Client: My target is dynein light chain from Sphaeropleales: MASGVELRKAVIKNADMSEEMQADAVDCATQALEKYNIEKDIAAYIKKEFDKKYNPTWHCIVGRNFGSYVTHETKHFIYFYLGQVAILLFKSG

My starting binder is an antibody Fv: VH: QVQLQQSGAELARPGASVKLSCKATGYTITDQFIQWVKQRPGQGMEWIGAIDPQINLIRYTQKFKGKATLTADKSSSTAFMQLRSLASEDSAVYYCARPGDDPEDYGMAYWGQGTTLTVSS VL: QAVVTQESALTTSPGETVTLTCRSSTGAVTENSGANWVQEKPDHLFTGLIGGTSNRVPGVPARFSGSLIGDKAALTITGAQTEDEAIYFCALGYKGVIVFGGGTKLTVL

Backbone model:
Amino acid sequence: MASGVELRKAVIKNADMSEEMQADAVDCATQALEKYNIEKDIAAYIKKEFDKKYNPTWHCIVGRNFGSYVTHETKHFIYFYLGQVAILLFKSG
Amino acid sequence: QVQLQQSGAELARPGASVKLSCKATGYTITDQFIQWVKQRPGQGMEWIGAIDPQINLIRYTQKFKGKATLTADKSSSTAFMQLRSLASEDSAVYYCARPGDDPEDYGMAYWGQGTTLTVSS
Amino acid sequence: QAVVTQESALTTSPGETVTLTCRSSTGAVTENSGANWVQEKPDHLFTGLIGGTSNRVPGVPARFSGSLIGDKAALTITGAQTEDEAIYFCALGYKGVIVFGGGTKLTVL
């Protein structure tokens, strides 16, 4: 499905996150989109990988059109698009 | 107009390192991946890897992991490829390329003119 | 490991329609393969023609079109011209990298 998705440029809408962690988020989301078609499963994959690498507790929302208002730990927030899919990833709690 | 201007020909000895450059003009370098390709006579085209300069996201074909290092300098709008431990098989023409502007375009729409690297004993 | 296969050579005449194909050893080429086509003319002059299967690069003549035909990517030149004599490479995405075909030498007589 997503053999070419890995070269699709992420559109970063808002980030409070190191460049290295932003790259990990985009890479992780790219891998999730290669494996899953259902937004819930994509979000679960990303959240679990970030909990593993960067410690709990991460939250991830994946969709096309949604509003959000969240509280997050400093330096642990990103909102970006891969194609038409919006991804919100942040740490809280 | 998008242009990718590559550095001039390089002559190197075995075991040395070289750093090739690819200067982007006509667009903001952080807007697109920069891709790198190797062409040897009779060997066809080999994709080396790509860098997203915005977040330093880098991909390599397995063969080139450890051989090539991709970097980018946003302030000079220049992407770089360093090749280490040079050997005769590294003699080739090296190109940089970037995708078209369509977000669904994963290709190599715009190409640099190439940099010839000769590794001689 | 993916192998991308193209015809080694094709011959056509000015005004004729010719189709070049691009096959993957790993399965059918799909829109997700992101097929792209590149023209190489003498002295290493590379020009992108088609990306994302069918998206023509700005400035590329309309006679060049890209598509999927069956399980392959295809580049069609409708009304070939003598200046279209060149080597044409396709490239496909596979597991996060790009794999080139061997190239097709198109002769226009």

How does it sit?

Consultant: All structures and binding effects here are computed, not measured. HC and LC denote the antibody's heavy and light chains, each numbered sequentially.

HC Phe33, HC Trp47 and LC Ile98 surround target Leu7. Target Lys9 forms a salt bridge with HC Asp52 and hydrogen bonds with HC Gln54 and the HC Thr30 backbone. HC Ile55 and Leu57 rest on a target helix, where HC Arg59 and Lys74 pair with target Asp27 and Glu19.

Client: Does HC D31Q+F33K with LC Y94N give better predicted affinity?

Consultant: No, far poorer predicted affinity. HC Phe33 originally lies against target Leu7 and Lys9, while the other two positions only graze the target. The candidate has no reliable pose. A positive charge beside Lys9 may be unfavorable, but no mutation is tested alone.

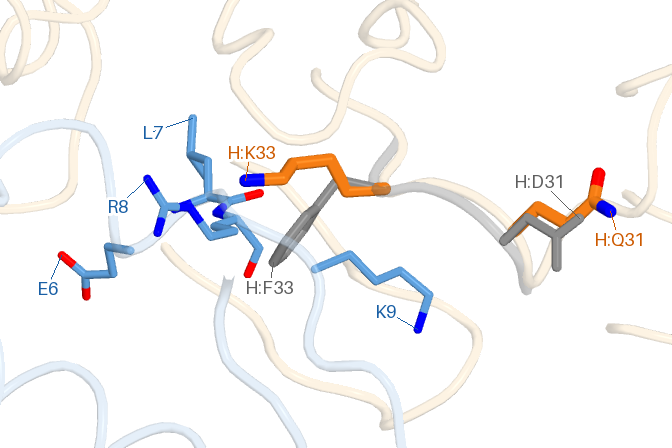
HC D31Q+F33K overlaid on the earlier pose near target Leu7 and Lys9, with old side chains gray, new ones orange and target residues blue. The close-ups each come from a single predicted structure, whose polar contacts are dashed; the discussion ignores those that don't recur across predictions.

Client: True or false: HC I55T with LC Y94F strengthens predicted binding.

Consultant: False; predicted binding gets far weaker. HC Ile55 covers target Gln22, Ala23 and Val26, whereas LC Tyr94 just brushes target Ser3. Smaller, polar threonine plausibly suits that helix face less well, though there is no dependable structure to confirm it.

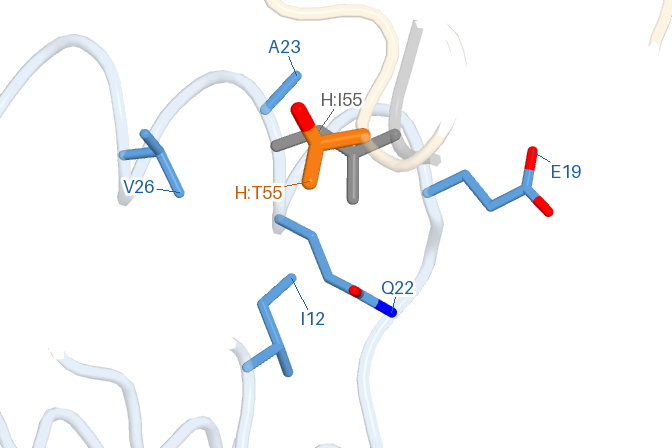
HC I55T beside target Gln22, Ala23 and Val26.

Client: Does HC F33W with LC G93L+Y94L leave modelled binding unchanged?

Consultant: No, modelled binding goes up, and this becomes the parent sequence. HC Trp33 keeps phenylalanine's contacts with target Leu7 and Lys9, and its ring NH allows a hydrogen bond to Leu7's backbone. LC Leu93 meets target Gly4 and Leu7, where glycine offered little. LC Leu94 makes no lasting contact, and LC Gly96 loses its hydrogen bond to target Glu6. The added contacts probably outweigh that loss, but I cannot divide the credit.

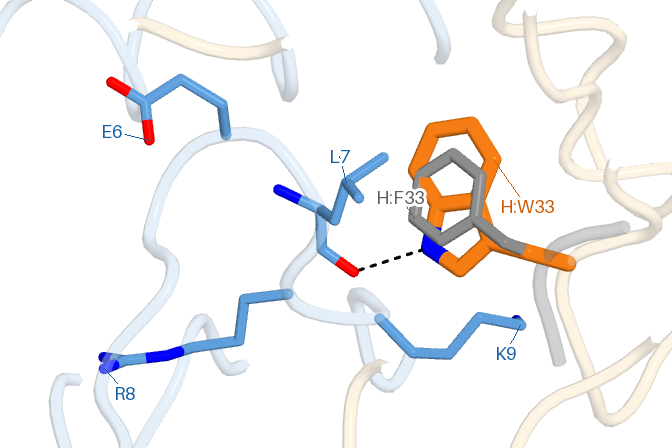
HC F33W beside target Leu7, Arg8 and Lys9.

Client: Assume HC T30Y+N56L+L57F is introduced. Is binding predicted to drop?

Consultant: Yes, it is predicted to drop sharply, leaving no trustworthy pose. In the parent sequence, HC Thr30's backbone bonds to target Lys9, HC Asn56 skims the helix, and HC Leu57 fits against target Ala23 and Val26. Larger rings may crowd these sites.

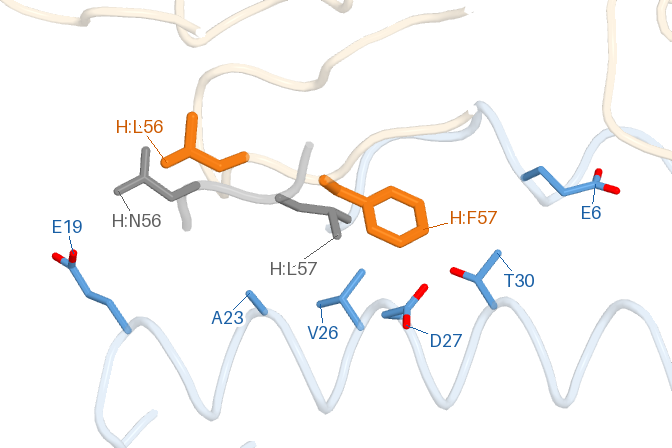
HC N56L+L57F near target Glu19, Ala23 and Val26.

Client: Would LC G34N+S54N be expected to lose grip?

Consultant: No, its expected grip stays about the same. Neither position holds the target before or after, so the parent sequence stays.

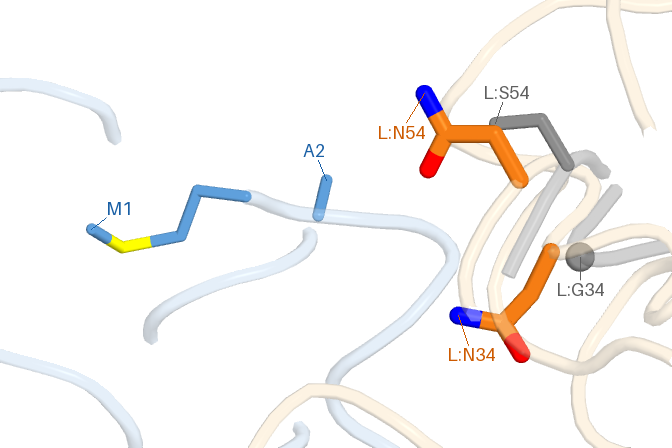
LC G34N+S54N with target Met1 and Ala2.

Client: Does HC L57V with LC E31D improve computed affinity?

Consultant: No, computed affinity is poorer. Like leucine, HC Val57 touches target Ala23 and Val26, but HC Ile55 loses target Gln22. LC position 31 remains unengaged, so the shorter, beta-branched valine may be changing how its loop seats.

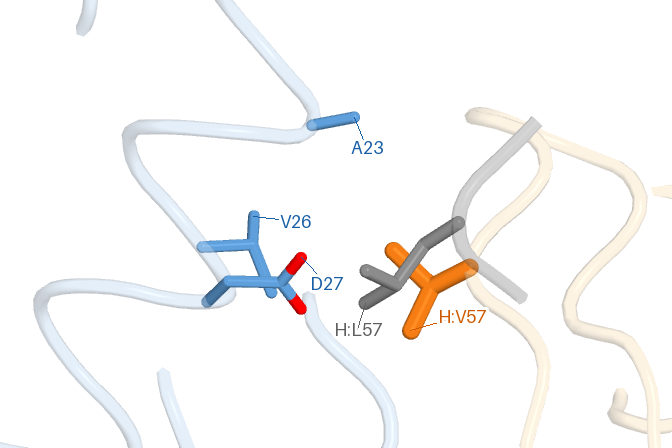
HC L57V beside target Ala23, Val26 and Asp27.

Client: True or false: HC E104K with LC E31L strengthens predicted binding.

Consultant: False; predicted binding is essentially unchanged. HC Glu104's initial salt bridge to target Arg8 is already absent in the parent sequence, which may explain why reversing the charge is tolerated. Lysine only brushes target Gln84, and LC position 31 stays uninvolved. Neither mutation is kept.

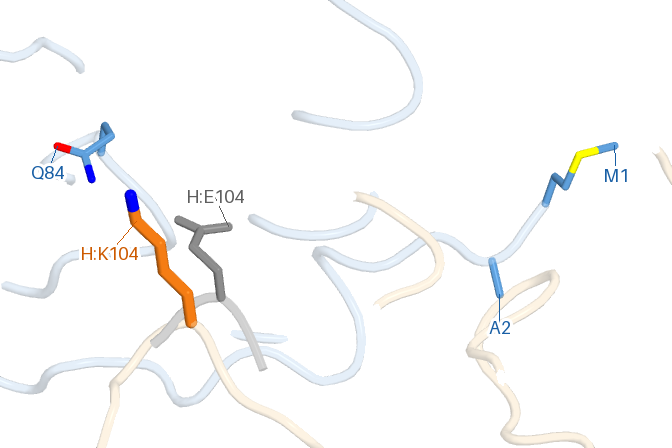
HC E104K with target Met1, Ala2 and Gln84.

Client: Does HC Q54Y with LC G34L leave modelled binding unchanged?

Consultant: No, modelled binding falls steeply, and the antibody cannot be placed reliably. HC Gln54 hydrogen bonds to target Lys9, while LC Gly34 has no stable contact. Replacing that amide with a bulky ring is a plausible cause, though the leucine could contribute.

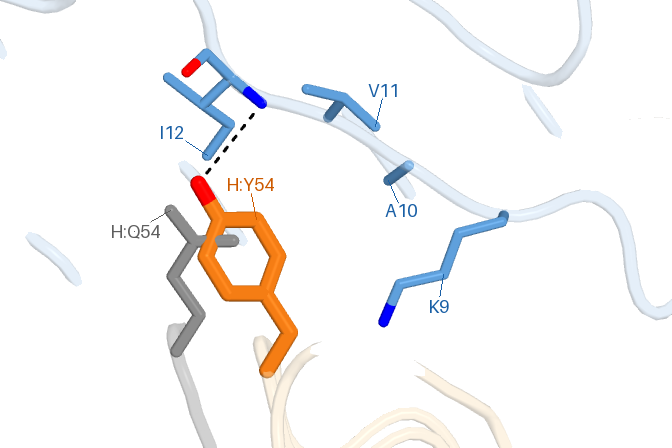
HC Q54Y near target Lys9 through Ile12.

Client: With HC W33Y and LC S54E+I98L, is binding predicted to drop?

Consultant: Yes, it is predicted to drop. HC Tyr33 retains contact with target Leu7 and Lys9 but lacks tryptophan's bond to the backbone. LC Leu98 still meets Leu7, and LC position 54 stays unengaged. The missing bond probably matters, although leucine's different shape may too.

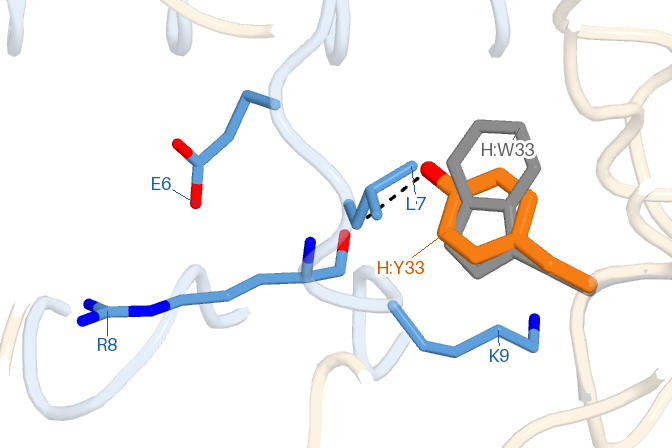
HC W33Y beside target Leu7, Arg8 and Lys9.

Client: Would HC G100T+Y106I be expected to lose grip?

Consultant: No, its expected grip tightens greatly, making it the new parent sequence. HC Ile106 gives up tyrosine's hydrogen bond to target Arg8 but still lies against Gly4, Leu7 and Arg8. HC Pro103 gains a backbone-to-backbone hydrogen bond with target Lys9 and nestles against Lys9 and Val11. HC position 100 has no lasting contact either way. I infer that one or both mutations reshape the CDR-H3 loop.

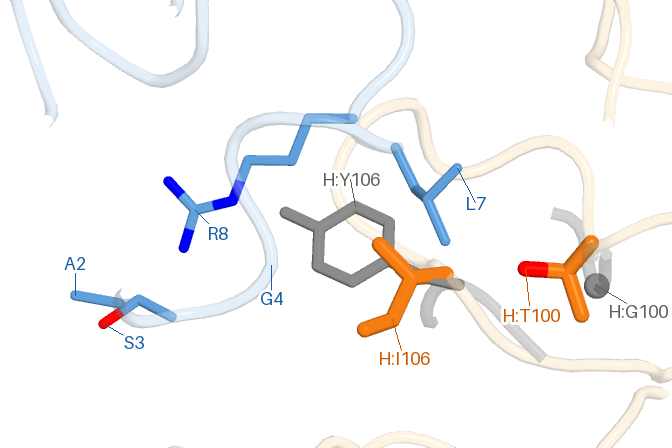
HC G100T+Y106I near target Gly4, Leu7 and Arg8.

Client: Does HC E104D+I106P with LC N32D give better computed affinity?

Consultant: No, computed affinity is about equal, so it is not adopted. HC Asp104 has less contact with target Gly83, and HC Pro106 merely grazes target Leu7. LC Asp32, like asparagine, bonds to target Ser3, now through the serine's backbone. The contacts do not explain why the reduced packing costs so little.

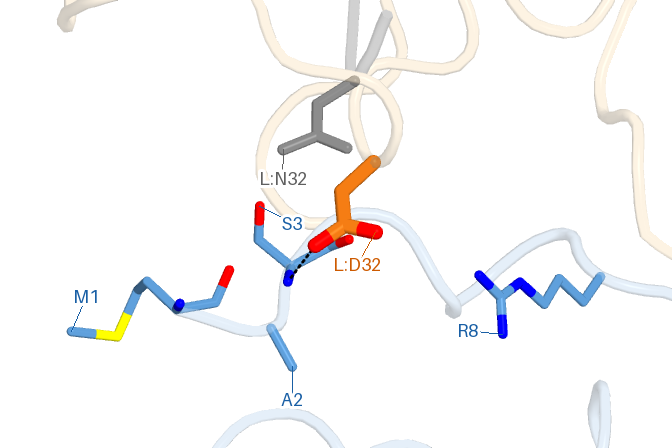
LC N32D near target Ser3 and Arg8.

Client: True or false: HC L57F with LC L93R+G96P strengthens predicted binding.

Consultant: False; predicted binding is far weaker, with no credible pose. In the parent sequence, HC Leu57 meets the helix, LC Leu93 covers target Gly4, and LC Gly96 skims target Glu6. Bulk, charge or backbone rigidity could each interfere. Both candidates carrying HC L57F fare badly, but neither isolates it.

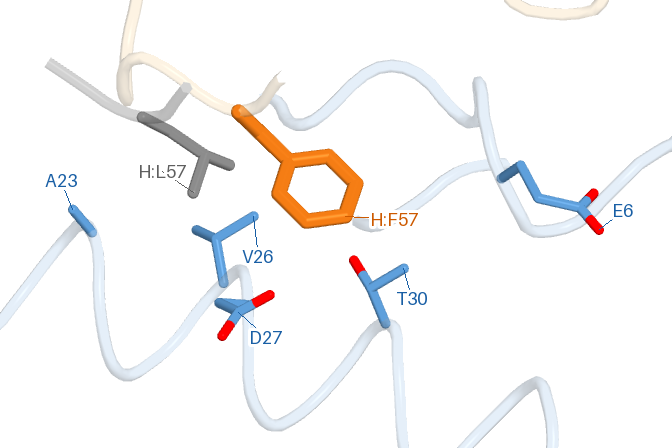
HC L57F beside target Ala23, Val26 and Asp27.

Client: Does HC I58K with LC I98F leave modelled binding unchanged?

Consultant: No, modelled binding goes down. HC position 58 stays unengaged and LC Phe98 still touches target Leu7, but HC Pro103 loses its bond and packing with target Lys9. The larger ring may disturb that loop indirectly.

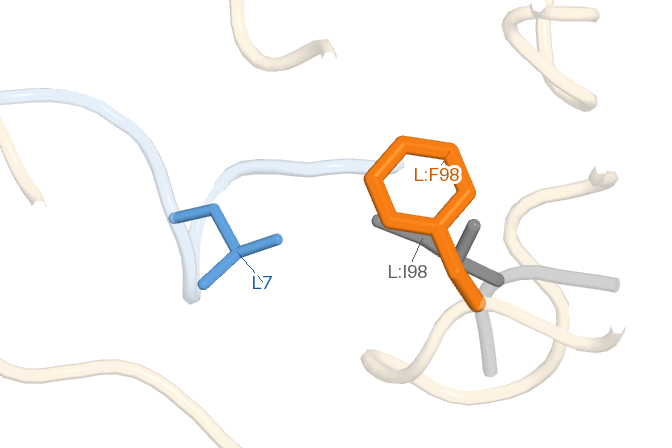
LC I98F beside target Leu7.

Client: Assume LC N32D+S33N is introduced. Is binding predicted to drop?

Consultant: No, it is predicted to stay level, and the parent sequence stands. LC Asn32's hydrogen bond and packing with target Ser3 give way to glancing contacts, while LC position 33 remains uninvolved. This edge seems to contribute little.

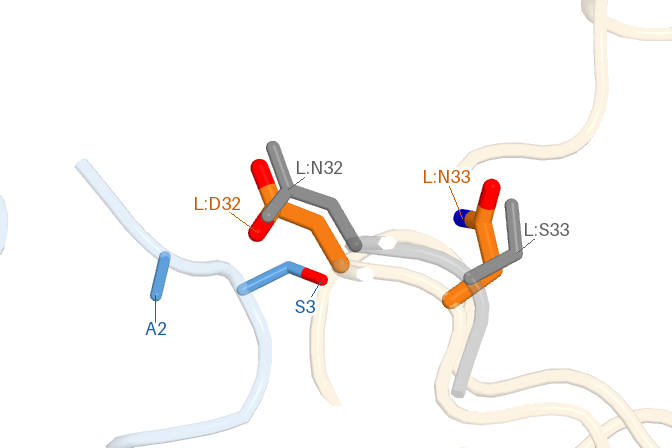
LC N32D+S33N near target Ala2 and Ser3.

Client: Would HC Q32W+P103L with LC L93N be expected to lose grip?

Consultant: Yes, its expected grip loosens greatly. HC Leu103 still touches target Lys9 but loses proline's backbone bond and its contact with target Val11. LC Asn93 trades packing against target Gly4 for a bond to Ser3's backbone, and HC position 32 still only grazes Lys9. Packing also disappears between HC Ile106 and target Arg8, and between LC Asn32 and target Ser3. Proline's rigidity may be what holds the loop in place.

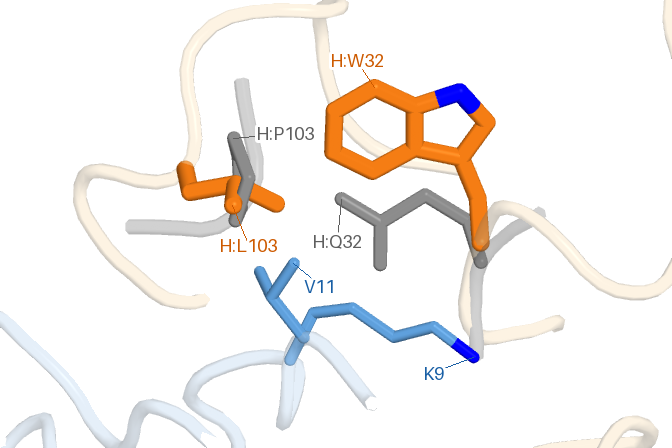
HC Q32W+P103L near target Lys9 and Val11.

Client: Which design comes out best?

Consultant: The one carrying HC F33W+G100T+Y106I and LC G93L+Y94L. Its predicted binding is far better than the starting design's, with moderate confidence in the interface.

Its sequence is: VH: QVQLQQSGAELARPGASVKLSCKATGYTITDQWIQWVKQRPGQGMEWIGAIDPQINLIRYTQKFKGKATLTADKSSSTAFMQLRSLASEDSAVYYCARPTDDPEDIGMAYWGQGTTLTVSS VL: QAVVTQESALTTSPGETVTLTCRSSTGAVTENSGANWVQEKPDHLFTGLIGGTSNRVPGVPARFSGSLIGDKAALTITGAQTEDEAIYFCALLLKGVIVFGGGTKLTVL

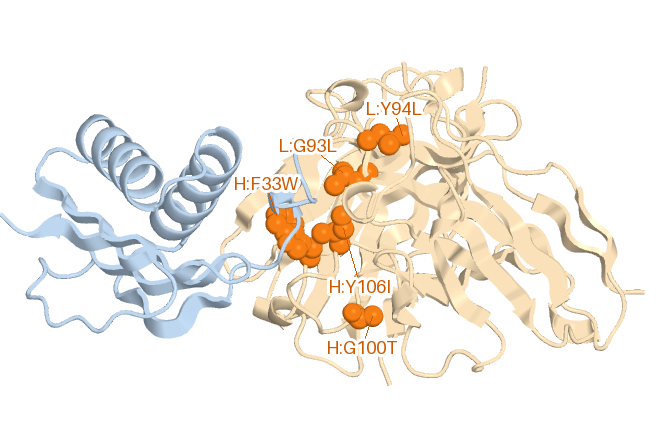
The final complex, with the target pale blue, the binder pale orange and mutated side chains as orange spheres.

Client: What does this target want from a binder?

Consultant: The predictions favor a nonpolar surround for target Leu7, supplied by HC Trp33, Trp47 and Ile106 and LC Ile98, with LC Leu93 over nearby Gly4. They favor hydrogen bonds to the target's backbone from Leu7 to Lys9, made by HC Trp33 and Pro103. Target Lys9 suits acidic and polar partners: HC Asp52, Gln54 and the Thr30 backbone. The helix suits medium aliphatic side chains at HC 55 and 57, with positive charges at HC 59 and 74, although those charges are never varied.

HC 104 and LC 31 to 33 appear tolerant, and HC 106 accepts proline. Because mutations come in groups, the warnings are inferences: the predictions favor avoiding replacements for HC Trp33 or Pro103, aromatic rings at HC 54, HC 57 or LC 98, smaller side chains against the helix, and polar or charged ones at LC 93.